Shaping a nanobody against a plasmid stabilization protein

The target, a plasmid stabilization protein from the Parcubacteria group: MKEKFYERLTLFIKDPHYSLLNNHALGGKWVGCRSINVTGDIRAVFEEIDSEHIEFVDIGSHSELYS

The starting nanobody: QVQLQESGGGLVQAGGSLRLSCAASGRGIRLLVSGWFRQAPGTEREFVAAIRWSNDRTYYADSVKGRFTISIDKAKNTVYLQMNSLKPEDTAVYYCAAILVTASGKMQLYWGQGTQVTVSS

Folding the sequences together gives this model.
Amino acid sequence: MKEKFYERLTLFIKDPHYSLLNNHALGGKWVGCRSINVTGDIRAVFEEIDSEHIEFVDIGSHSELYS
Amino acid sequence: QVQLQESGGGLVQAGGSLRLSCAASGRGIRLLVSGWFRQAPGTEREFVAAIRWSNDRTYYADSVKGRFTISIDKAKNTVYLQMNSLKPEDTAVYYCAAILVTASGKMQLYWGQGTQVTVSS
Repeated sequence: MKEKFYERLTLFIKDPHYSLLNNHALGGKWVGCRSINVTGDIRAVFEEIDSEHIEFVDIGSHSELYS
Repeated sequence: QVQLQESGGGLVQAGGSLRLSCAASGRGIRLLVSGWFRQAPGTEREFVAAIRWSNDRTYYADSVKGRFTISIDKAKNTVYLQMNSLKPEDTAVYYCAAILVTASGKMQLYWGQGTQVTVSS
């Protein structure tokens, strides 16, 4: 888990839209946020605070984040 | 407040060396991943190197492998980029970036303001 998570953070910093990350906008309770894939069912949700800052606001399984 | 401050840029002849530093300031922060990027005029920002703070694992763009070395000083919350065998195409503004956890427990990505590196032939 931690090893894969750090690999995905490294990929994110290199290229936020790398296809494996599946970086996409969210709706509903997460409107204004985006999601990237971490492992299997685990996602990291983040928000762009301004042009130079991003905040990761939650991490969890698909069901935990969208239930 | 968390800030990233680059230093060490300048003018150097081809074949020369420079060492860039990026100090992260802020009480209670925990660094996760740091990296260096560069941008020449009229181009997109390009990945150069990254390092994981937990185990010192490093990653490099192919264009700099064997010439550049990224490293960290955990006591000073500082990441370095040693640039050897510099070429005119290395000319760019170099930016550091870090993913970190703040004292309040928030995971955030920060960018520095950049430092100019100019390699003359």

The site spans a helical stretch of the target from Glu3 to Lys14, a strand from His53 to Phe56, and neighbours such as Glu52. Nothing here is measured in a lab: structures and outcomes alike are computed.

Residues are numbered sequentially along each chain, without an antibody scheme. Replacements are always in the binder, mostly in its binding loops, CDR1 to CDR3. Each variant is built from and compared with the baseline, the best design so far. Initially that is the starting nanobody, which cannot be reliably placed on the target.

Problem: How is predicted binding affected by threonine in place of Arg52 and methionine in place of Leu109?

Solution: It isn't, really, so the baseline stays. The variant does find a position on the target. Met109, in CDR3, nestles against target Phe12, Ile13 and Ile54, and its backbone hydrogen-bonds to that of Ile54. Thr52, in CDR2, only grazes target Tyr6 and Thr10.

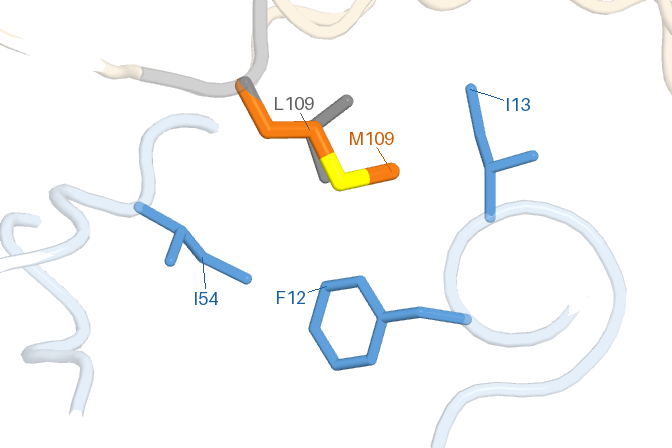
Methionine in place of Leu109 near target Phe12, Ile13 and Ile54, with the old side chain gray, the new one orange and target residues blue. Dashes in these pictures mark polar contacts in a single prediction; the text follows the consensus of the predictions, so the two can differ.

Problem: Is modelled binding worse or better with phenylalanine in place of Arg52, glycine in place of Ala98, tyrosine in place of Lys106 and leucine in place of Met107?

Solution: Worse. Neither this variant nor the baseline docks convincingly, so contacts cannot say which change, in CDR2 or CDR3, is responsible.

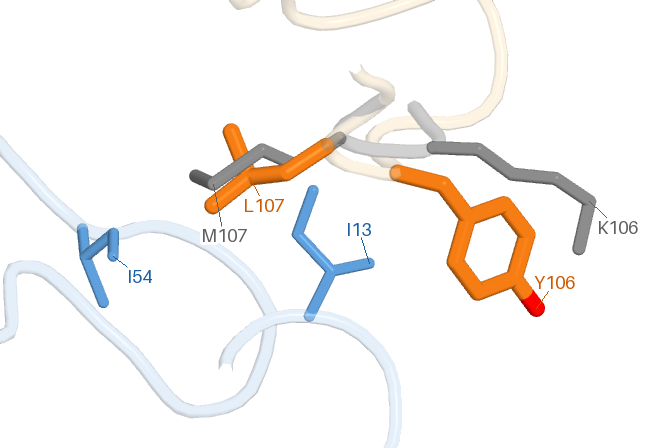
Leucine in place of Met107 and tyrosine in place of Lys106 near target Ile13 and Ile54, with the old binder laid onto the new pose.

Problem: Is the variant with lysine in place of Arg52 and tyrosine in place of Leu109 a predicted improvement over the baseline?

Solution: No, it's a step backward, and its placement stays uncertain. Lysine keeps the positive charge at 52, and tyrosine may be too rigid for the greasy patch methionine reached, but neither is tested alone.

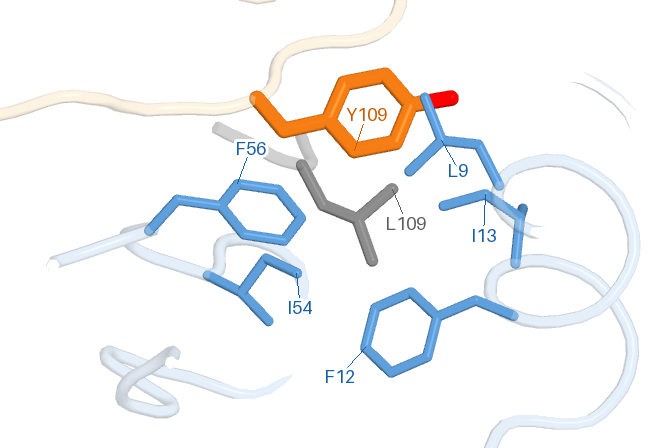
Tyrosine in place of Leu109, with target Leu9, Phe12, Ile13, Ile54 and Phe56.

Problem: Is predicted binding impaired by isoleucine in place of Arg52 and methionine in place of Leu109?

Solution: Not at all; it's enhanced, and this becomes the baseline. Met109 again meets target Phe12, Ile13 and Ile54, with the same backbone bond, while Ile52 rests against target Tyr6 and Glu7. Only position 52 differs from the threonine variant, suggesting that the larger, nonpolar isoleucine covers this part of the helix better.

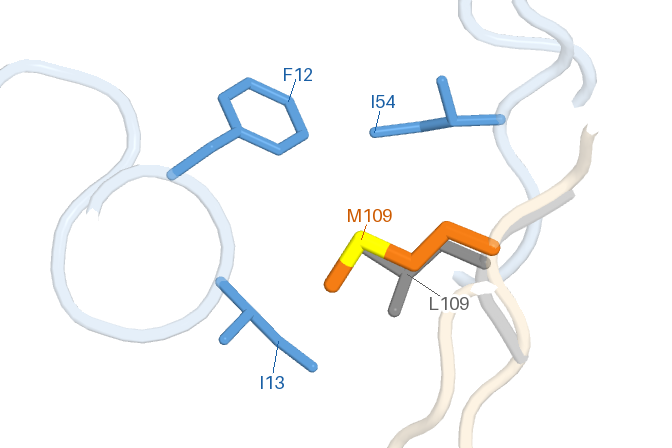
Methionine in place of Leu109, with target Phe12, Ile13 and Ile54.

Problem: Do valine in place of Asn55 and phenylalanine in place of Ile99 raise, lower or preserve computed binding?

Solution: They lower it, and the docking becomes unreliable. Asn55, in CDR2, merely brushes target Glu3, whereas Ile99, in CDR3, fits against target Leu9 and Ile13. Crowding by the phenyl ring is a plausible but unproven cause.

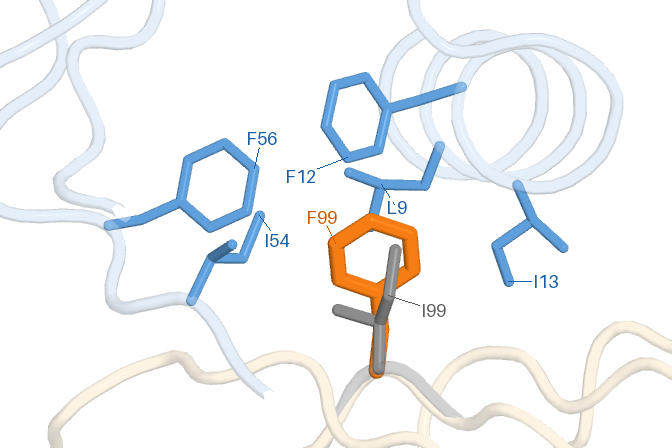
Phenylalanine in place of Ile99, with target Leu9, Phe12, Ile13, Ile54 and Phe56.

Problem: What do glutamate in place of Tyr59 and arginine in place of Tyr110 do to predicted affinity?

Solution: They raise it, and both are carried forward. In CDR2, Tyr59's contact with target Thr10 gives way to a salt bridge, a pairing of opposite charges, between Glu59 and target Lys14. Arg110, in CDR3, lies against target His53 as tyrosine did. Binder Gln108 gains contact with target His53 and a hydrogen bond to target Glu55, while Ile52 leaves target Glu7. The charge pair probably helps, though its share is unknown.

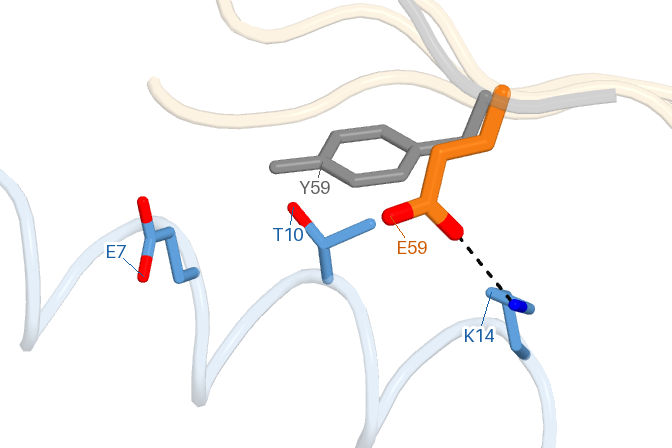
Glutamate in place of Tyr59, with target Glu7, Thr10 and Lys14.

Problem: How is modelled binding affected by tyrosine in place of both Lys106 and Arg110?

Solution: Negatively. Lys106 lies along target Glu55, which Tyr106 hardly reaches, and binder Gln108 loses its hydrogen bond to that glutamate. Tyr110 still contacts target His53. Removing positive charge beside an acidic stretch of the target may be the cost.

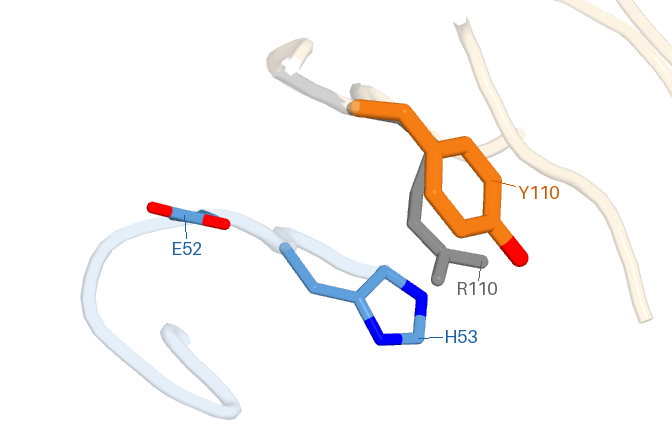
Tyrosine in place of Arg110, with target Glu52 and His53.

Problem: Is predicted binding worse or better with serine in place of Ile52, arginine in place of Ile99, asparagine in place of Lys106 and isoleucine in place of Gln108?

Solution: Far worse, with no dependable placement. Polar side chains replace the isoleucines covering target Tyr6, Leu9 and Ile13. Meanwhile target Glu55 loses a positive neighbour at 106 and a hydrogen-bonding side chain at 108. Any of these mismatches could contribute.

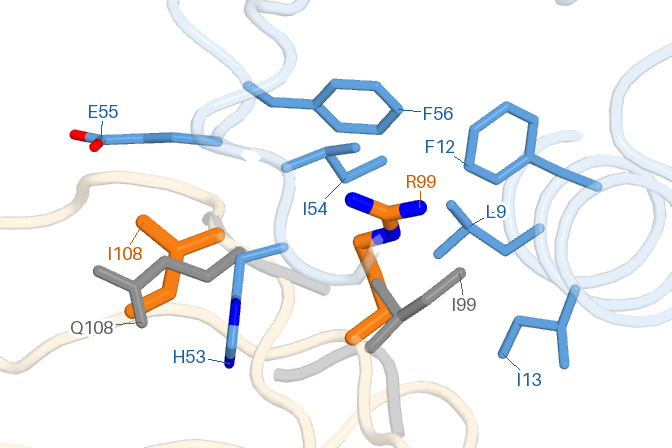
Arginine in place of Ile99 and isoleucine in place of Gln108, with target Leu9, Phe12, Ile13 and His53 through Phe56.

Problem: Do histidine in place of Leu32, aspartate in place of Asn55, arginine in place of Ala97 and histidine in place of Gln108 improve on the baseline's predicted binding?

Solution: Yes, and all four join the baseline. Arg97, at the base of CDR3, keeps alanine's contact with target Ile13 and is long enough to hydrogen-bond to its backbone. His108 still touches target His53 and Glu55, but bonds to the former instead of the latter. His32, in CDR1, covers target Tyr6 and Leu9 as leucine did. Asp55 makes no lasting contact, and framework Phe37 leaves target Ile13. The added backbone bond is one possible source of the gain.

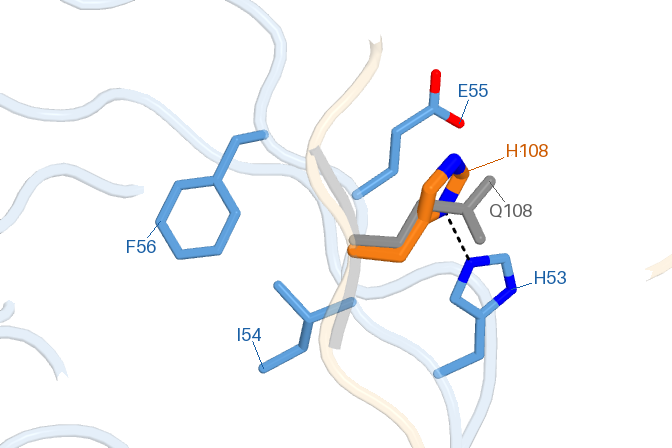
Histidine in place of Gln108, with target His53 through Phe56.

Problem: Is computed binding impaired by tyrosine in place of Glu59 and methionine in place of Arg97?

Solution: Yes, severely, and the binder's position becomes uncertain. Tyrosine cannot form the salt bridge to target Lys14, and methionine's side chain cannot donate a hydrogen bond to the backbone of target Ile13. These neighbouring anchors likely matter, singly or together.

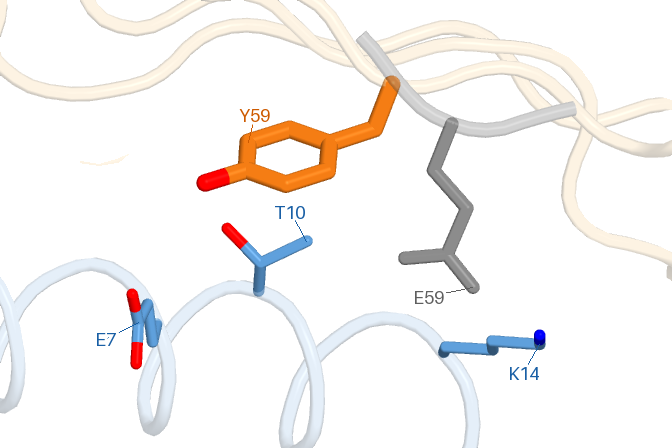
Tyrosine in place of Glu59, with target Glu7, Thr10 and Lys14.

Problem: Do isoleucine in place of Arg30 and glutamate in place of Asp56 raise, lower or preserve predicted binding?

Solution: They preserve it, and the baseline stands. Neither position, in CDR1 and CDR2 respectively, consistently touches the target before or after, which probably explains the tolerance.

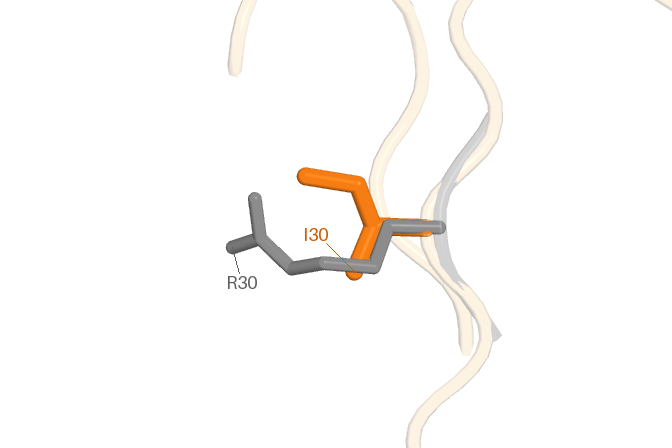
Isoleucine in place of Arg30, with no target residue close enough to draw.

Problem: What do lysine in place of Val33 and serine in place of Arg110 do to modelled affinity?

Solution: They lower it sharply, leaving no trustworthy docking. Val33, in CDR1, tucks against target Leu9, Thr10 and Ile13, a mostly nonpolar surface likely to suit a long, charged lysine poorly. Serine may also be too short to reproduce Arg110's contact and hydrogen bond with target His53.

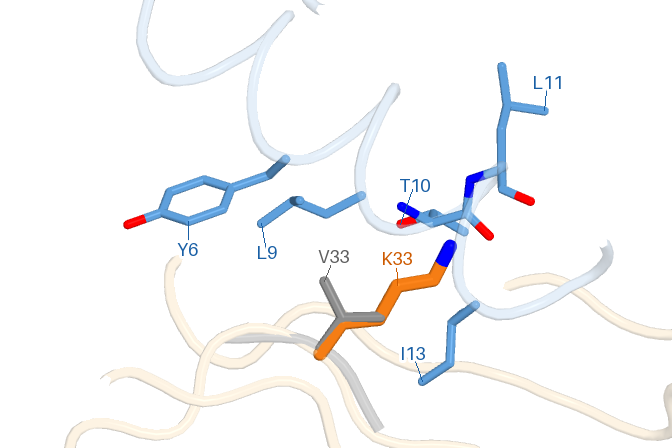
Lysine in place of Val33 near target Tyr6, Leu9, Thr10, Leu11 and Ile13, with the variant laid onto the earlier design's pose.

Problem: How is predicted binding affected by glycine in place of Ser34 and glutamine in place of Arg110?

Solution: Very negatively. Gln110 touches target His53 without arginine's hydrogen bond, and Gly34 loses serine's faint contact with target Ile13. Nearby, binder His32 gains a hydrogen bond to target Tyr6 but leaves Leu9, and binder Val33 leaves target Leu9 and Thr10. Flexible glycine may loosen CDR1, though the change at 110 could also contribute.

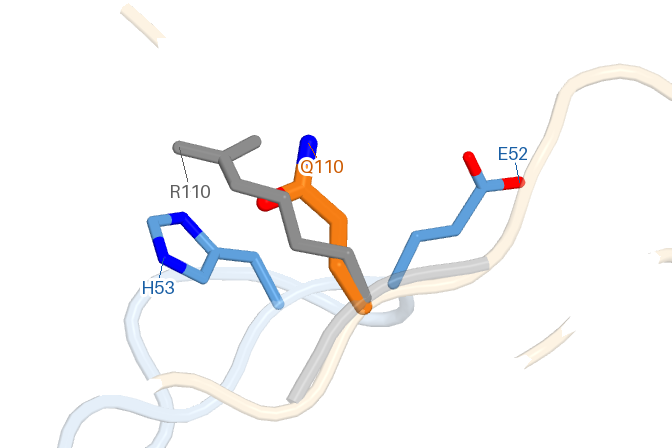
Glutamine in place of Arg110, with target Glu52 and His53.

Problem: Is computed binding worse or better with alanine in place of Ser34, methionine in place of Arg97, glutamine in place of His108 and proline in place of Arg110?

Solution: Much worse, and no convincing complex forms. Ser34 contributes little contact, but the other changes remove side chains that hydrogen-bond to target Ile13 and His53. Proline might also distort the CDR3 backbone beside the target strand.

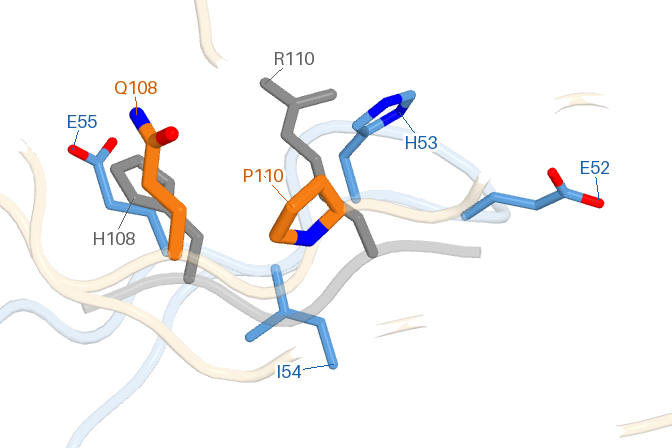
Glutamine in place of His108 and proline in place of Arg110, with target Glu52 through Glu55.

Problem: Is the variant with tryptophan in place of Arg97 and leucine in place of Met107 a predicted improvement?

Solution: No, it's a long step backward. Trp97 touches target Thr10 and Ile13 but lacks arginine's bond to the Ile13 backbone, which framework Arg45 takes over. Leu107 keeps methionine's contacts with target Phe5 and Phe56, including the backbone bond to Phe56, but misses Leu9. Binder His32 and Val33 also abandon target Leu9 while gaining interactions with Tyr6. Poorer coverage of the helix may explain the drop.

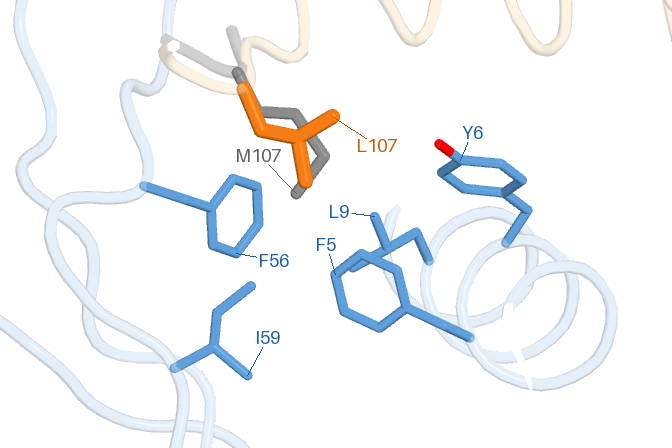
Leucine in place of Met107, with target Phe5, Tyr6, Leu9, Phe56 and Ile59.

Problem: Is modelled binding impaired by glutamine in place of Glu59, tyrosine in place of Arg97, phenylalanine in place of Ile99 and leucine in place of His108?

Solution: Yes, greatly. Their side-chain links to target Lys14, the Ile13 backbone and His53 disappear, and the binder shifts. Phe99 leaves target Ile13 and spreads across Phe5, Tyr6, Leu9 and Phe56, while binder Val33 slips off target Leu9 and Thr10. The new aromatic contacts apparently cannot compensate, nor can a new hydrogen bond from binder Gln113 to target Glu52.

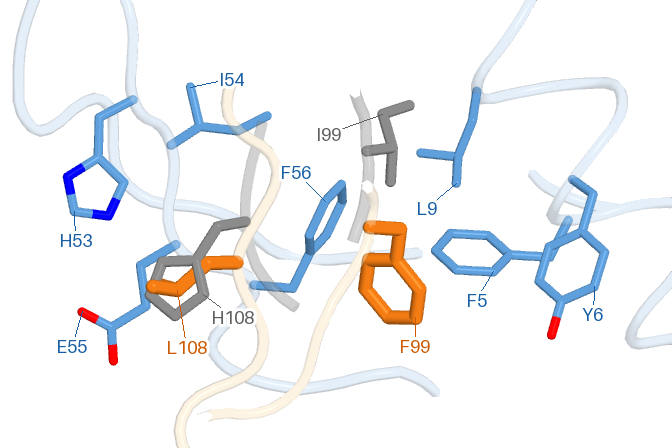
Phenylalanine in place of Ile99 and leucine in place of His108, with target Phe5, Tyr6, Leu9 and His53 through Phe56.

Problem: Do leucine in place of Ala50 and histidine in place of Arg110 raise, lower or preserve predicted binding?

Solution: They preserve it, so neither is adopted. His110 retains arginine's contact and hydrogen bond with target His53, suggesting that a full positive charge is dispensable here. Leu50, in CDR2, meets target Thr10 and Lys14, where alanine only skims Thr10. Binder His32 and Val33 lose target Leu9, however, and Ile52 trades target Tyr6 for Thr10, so gains and losses may cancel.

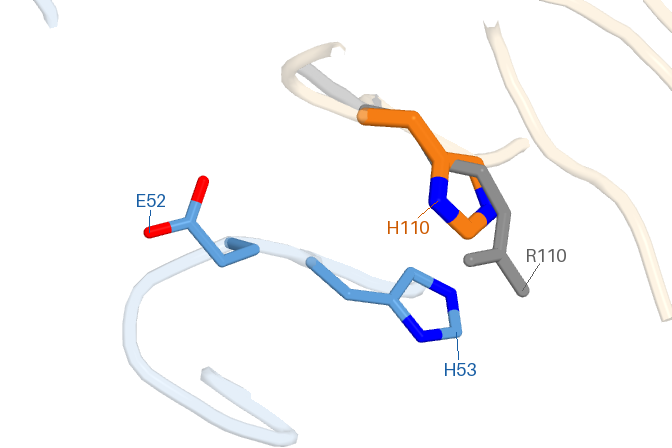
Histidine in place of Arg110, with target Glu52 and His53.

Problem: What do arginine in place of Val33 and asparagine in place of Arg57 do to computed affinity?

Solution: They lower it steeply, and the placement is again doubtful. Arginine puts bulk and charge where valine meets target Leu9, Thr10 and Ile13. Neutral asparagine cannot maintain the salt bridges that Arg57, in CDR2, makes with target Glu3 and Glu7. Either could be damaging.

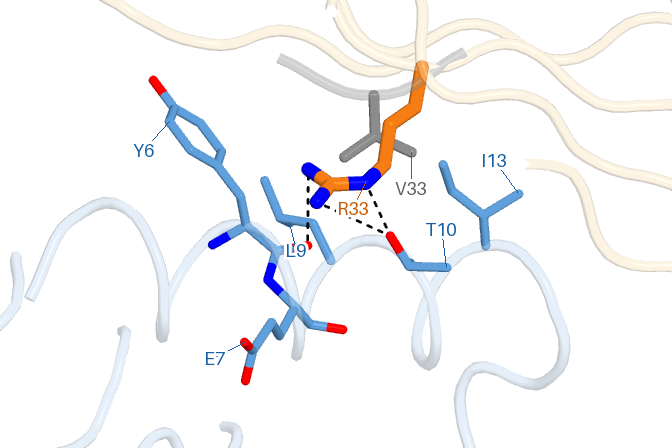
Arginine in place of Val33, with target Tyr6, Glu7, Leu9, Thr10 and Ile13.

Problem: How is predicted binding affected by isoleucine in place of Ser54, glutamate in place of Thr102 and aspartate in place of Ser104?

Solution: Positively, and all three are kept. Binder Ile54, in CDR2, touches target Tyr6 as serine did, perhaps with a better nonpolar fit. In CDR3, position 102 stays clear of the target, and Lys106 gains contact with target Glu55. Yet Asp104 brings a like charge near that glutamate, and Arg110 loses its hydrogen bond to target His53, so the contacts only partly explain the gain.

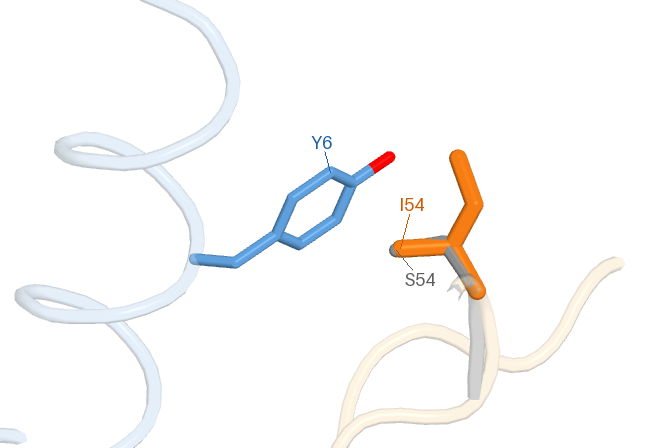
Isoleucine in place of Ser54, with target Tyr6.

That variant is the best overall, with a confidently modelled interface and far better predicted binding than the start: QVQLQESGGGLVQAGGSLRLSCAASGRGIRLHVSGWFRQAPGTEREFVAAIIWIDDRTEYADSVKGRFTISIDKAKNTVYLQMNSLKPEDTAVYYCRAILVEADGKMHMRWGQGTQVTVSS

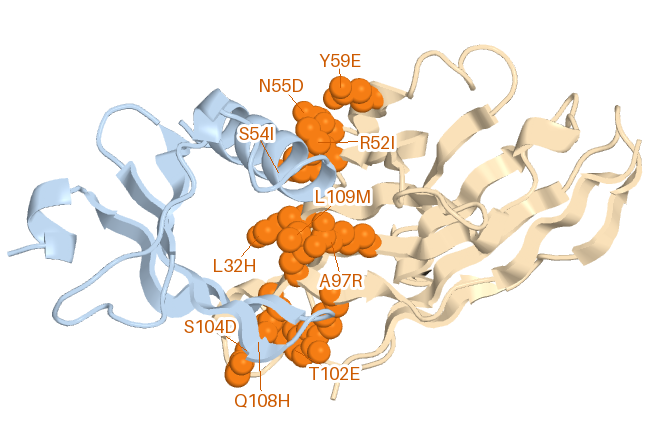
The whole final complex, with the target pale blue, the binder pale orange and side chains that differ from the start as orange spheres.

Against this target, the predictions favor a nonpolar centre with polar anchors around it. Compact Val33 and Ile99 cover target Leu9 and Ile13, while the binder's His32, Ile52 and Ile54 meet target Tyr6. Flexible Met107 and Met109 reach the nonpolar surface shared by helix and strand. Along with framework Trp111, they bond backbone to backbone with target Phe56, Ile54 and Glu52.

Around that centre, the predictions favor positive side chains at binder positions 57 and 106, facing target Glu3 and Glu7, and Glu55, respectively. They favor an acid at 59 for target Lys14, which framework Phe37 and Phe47 also contact, and a long hydrogen-bond donor at 97 for the target Ile13 backbone. Histidine at 108 and arginine or histidine at 110 suit target His53.

Since replacements always come in groups, the warnings are inferences: avoid charge at 33 or 99, extra bulk at 99, and removing the anchors at 57, 59 and 97.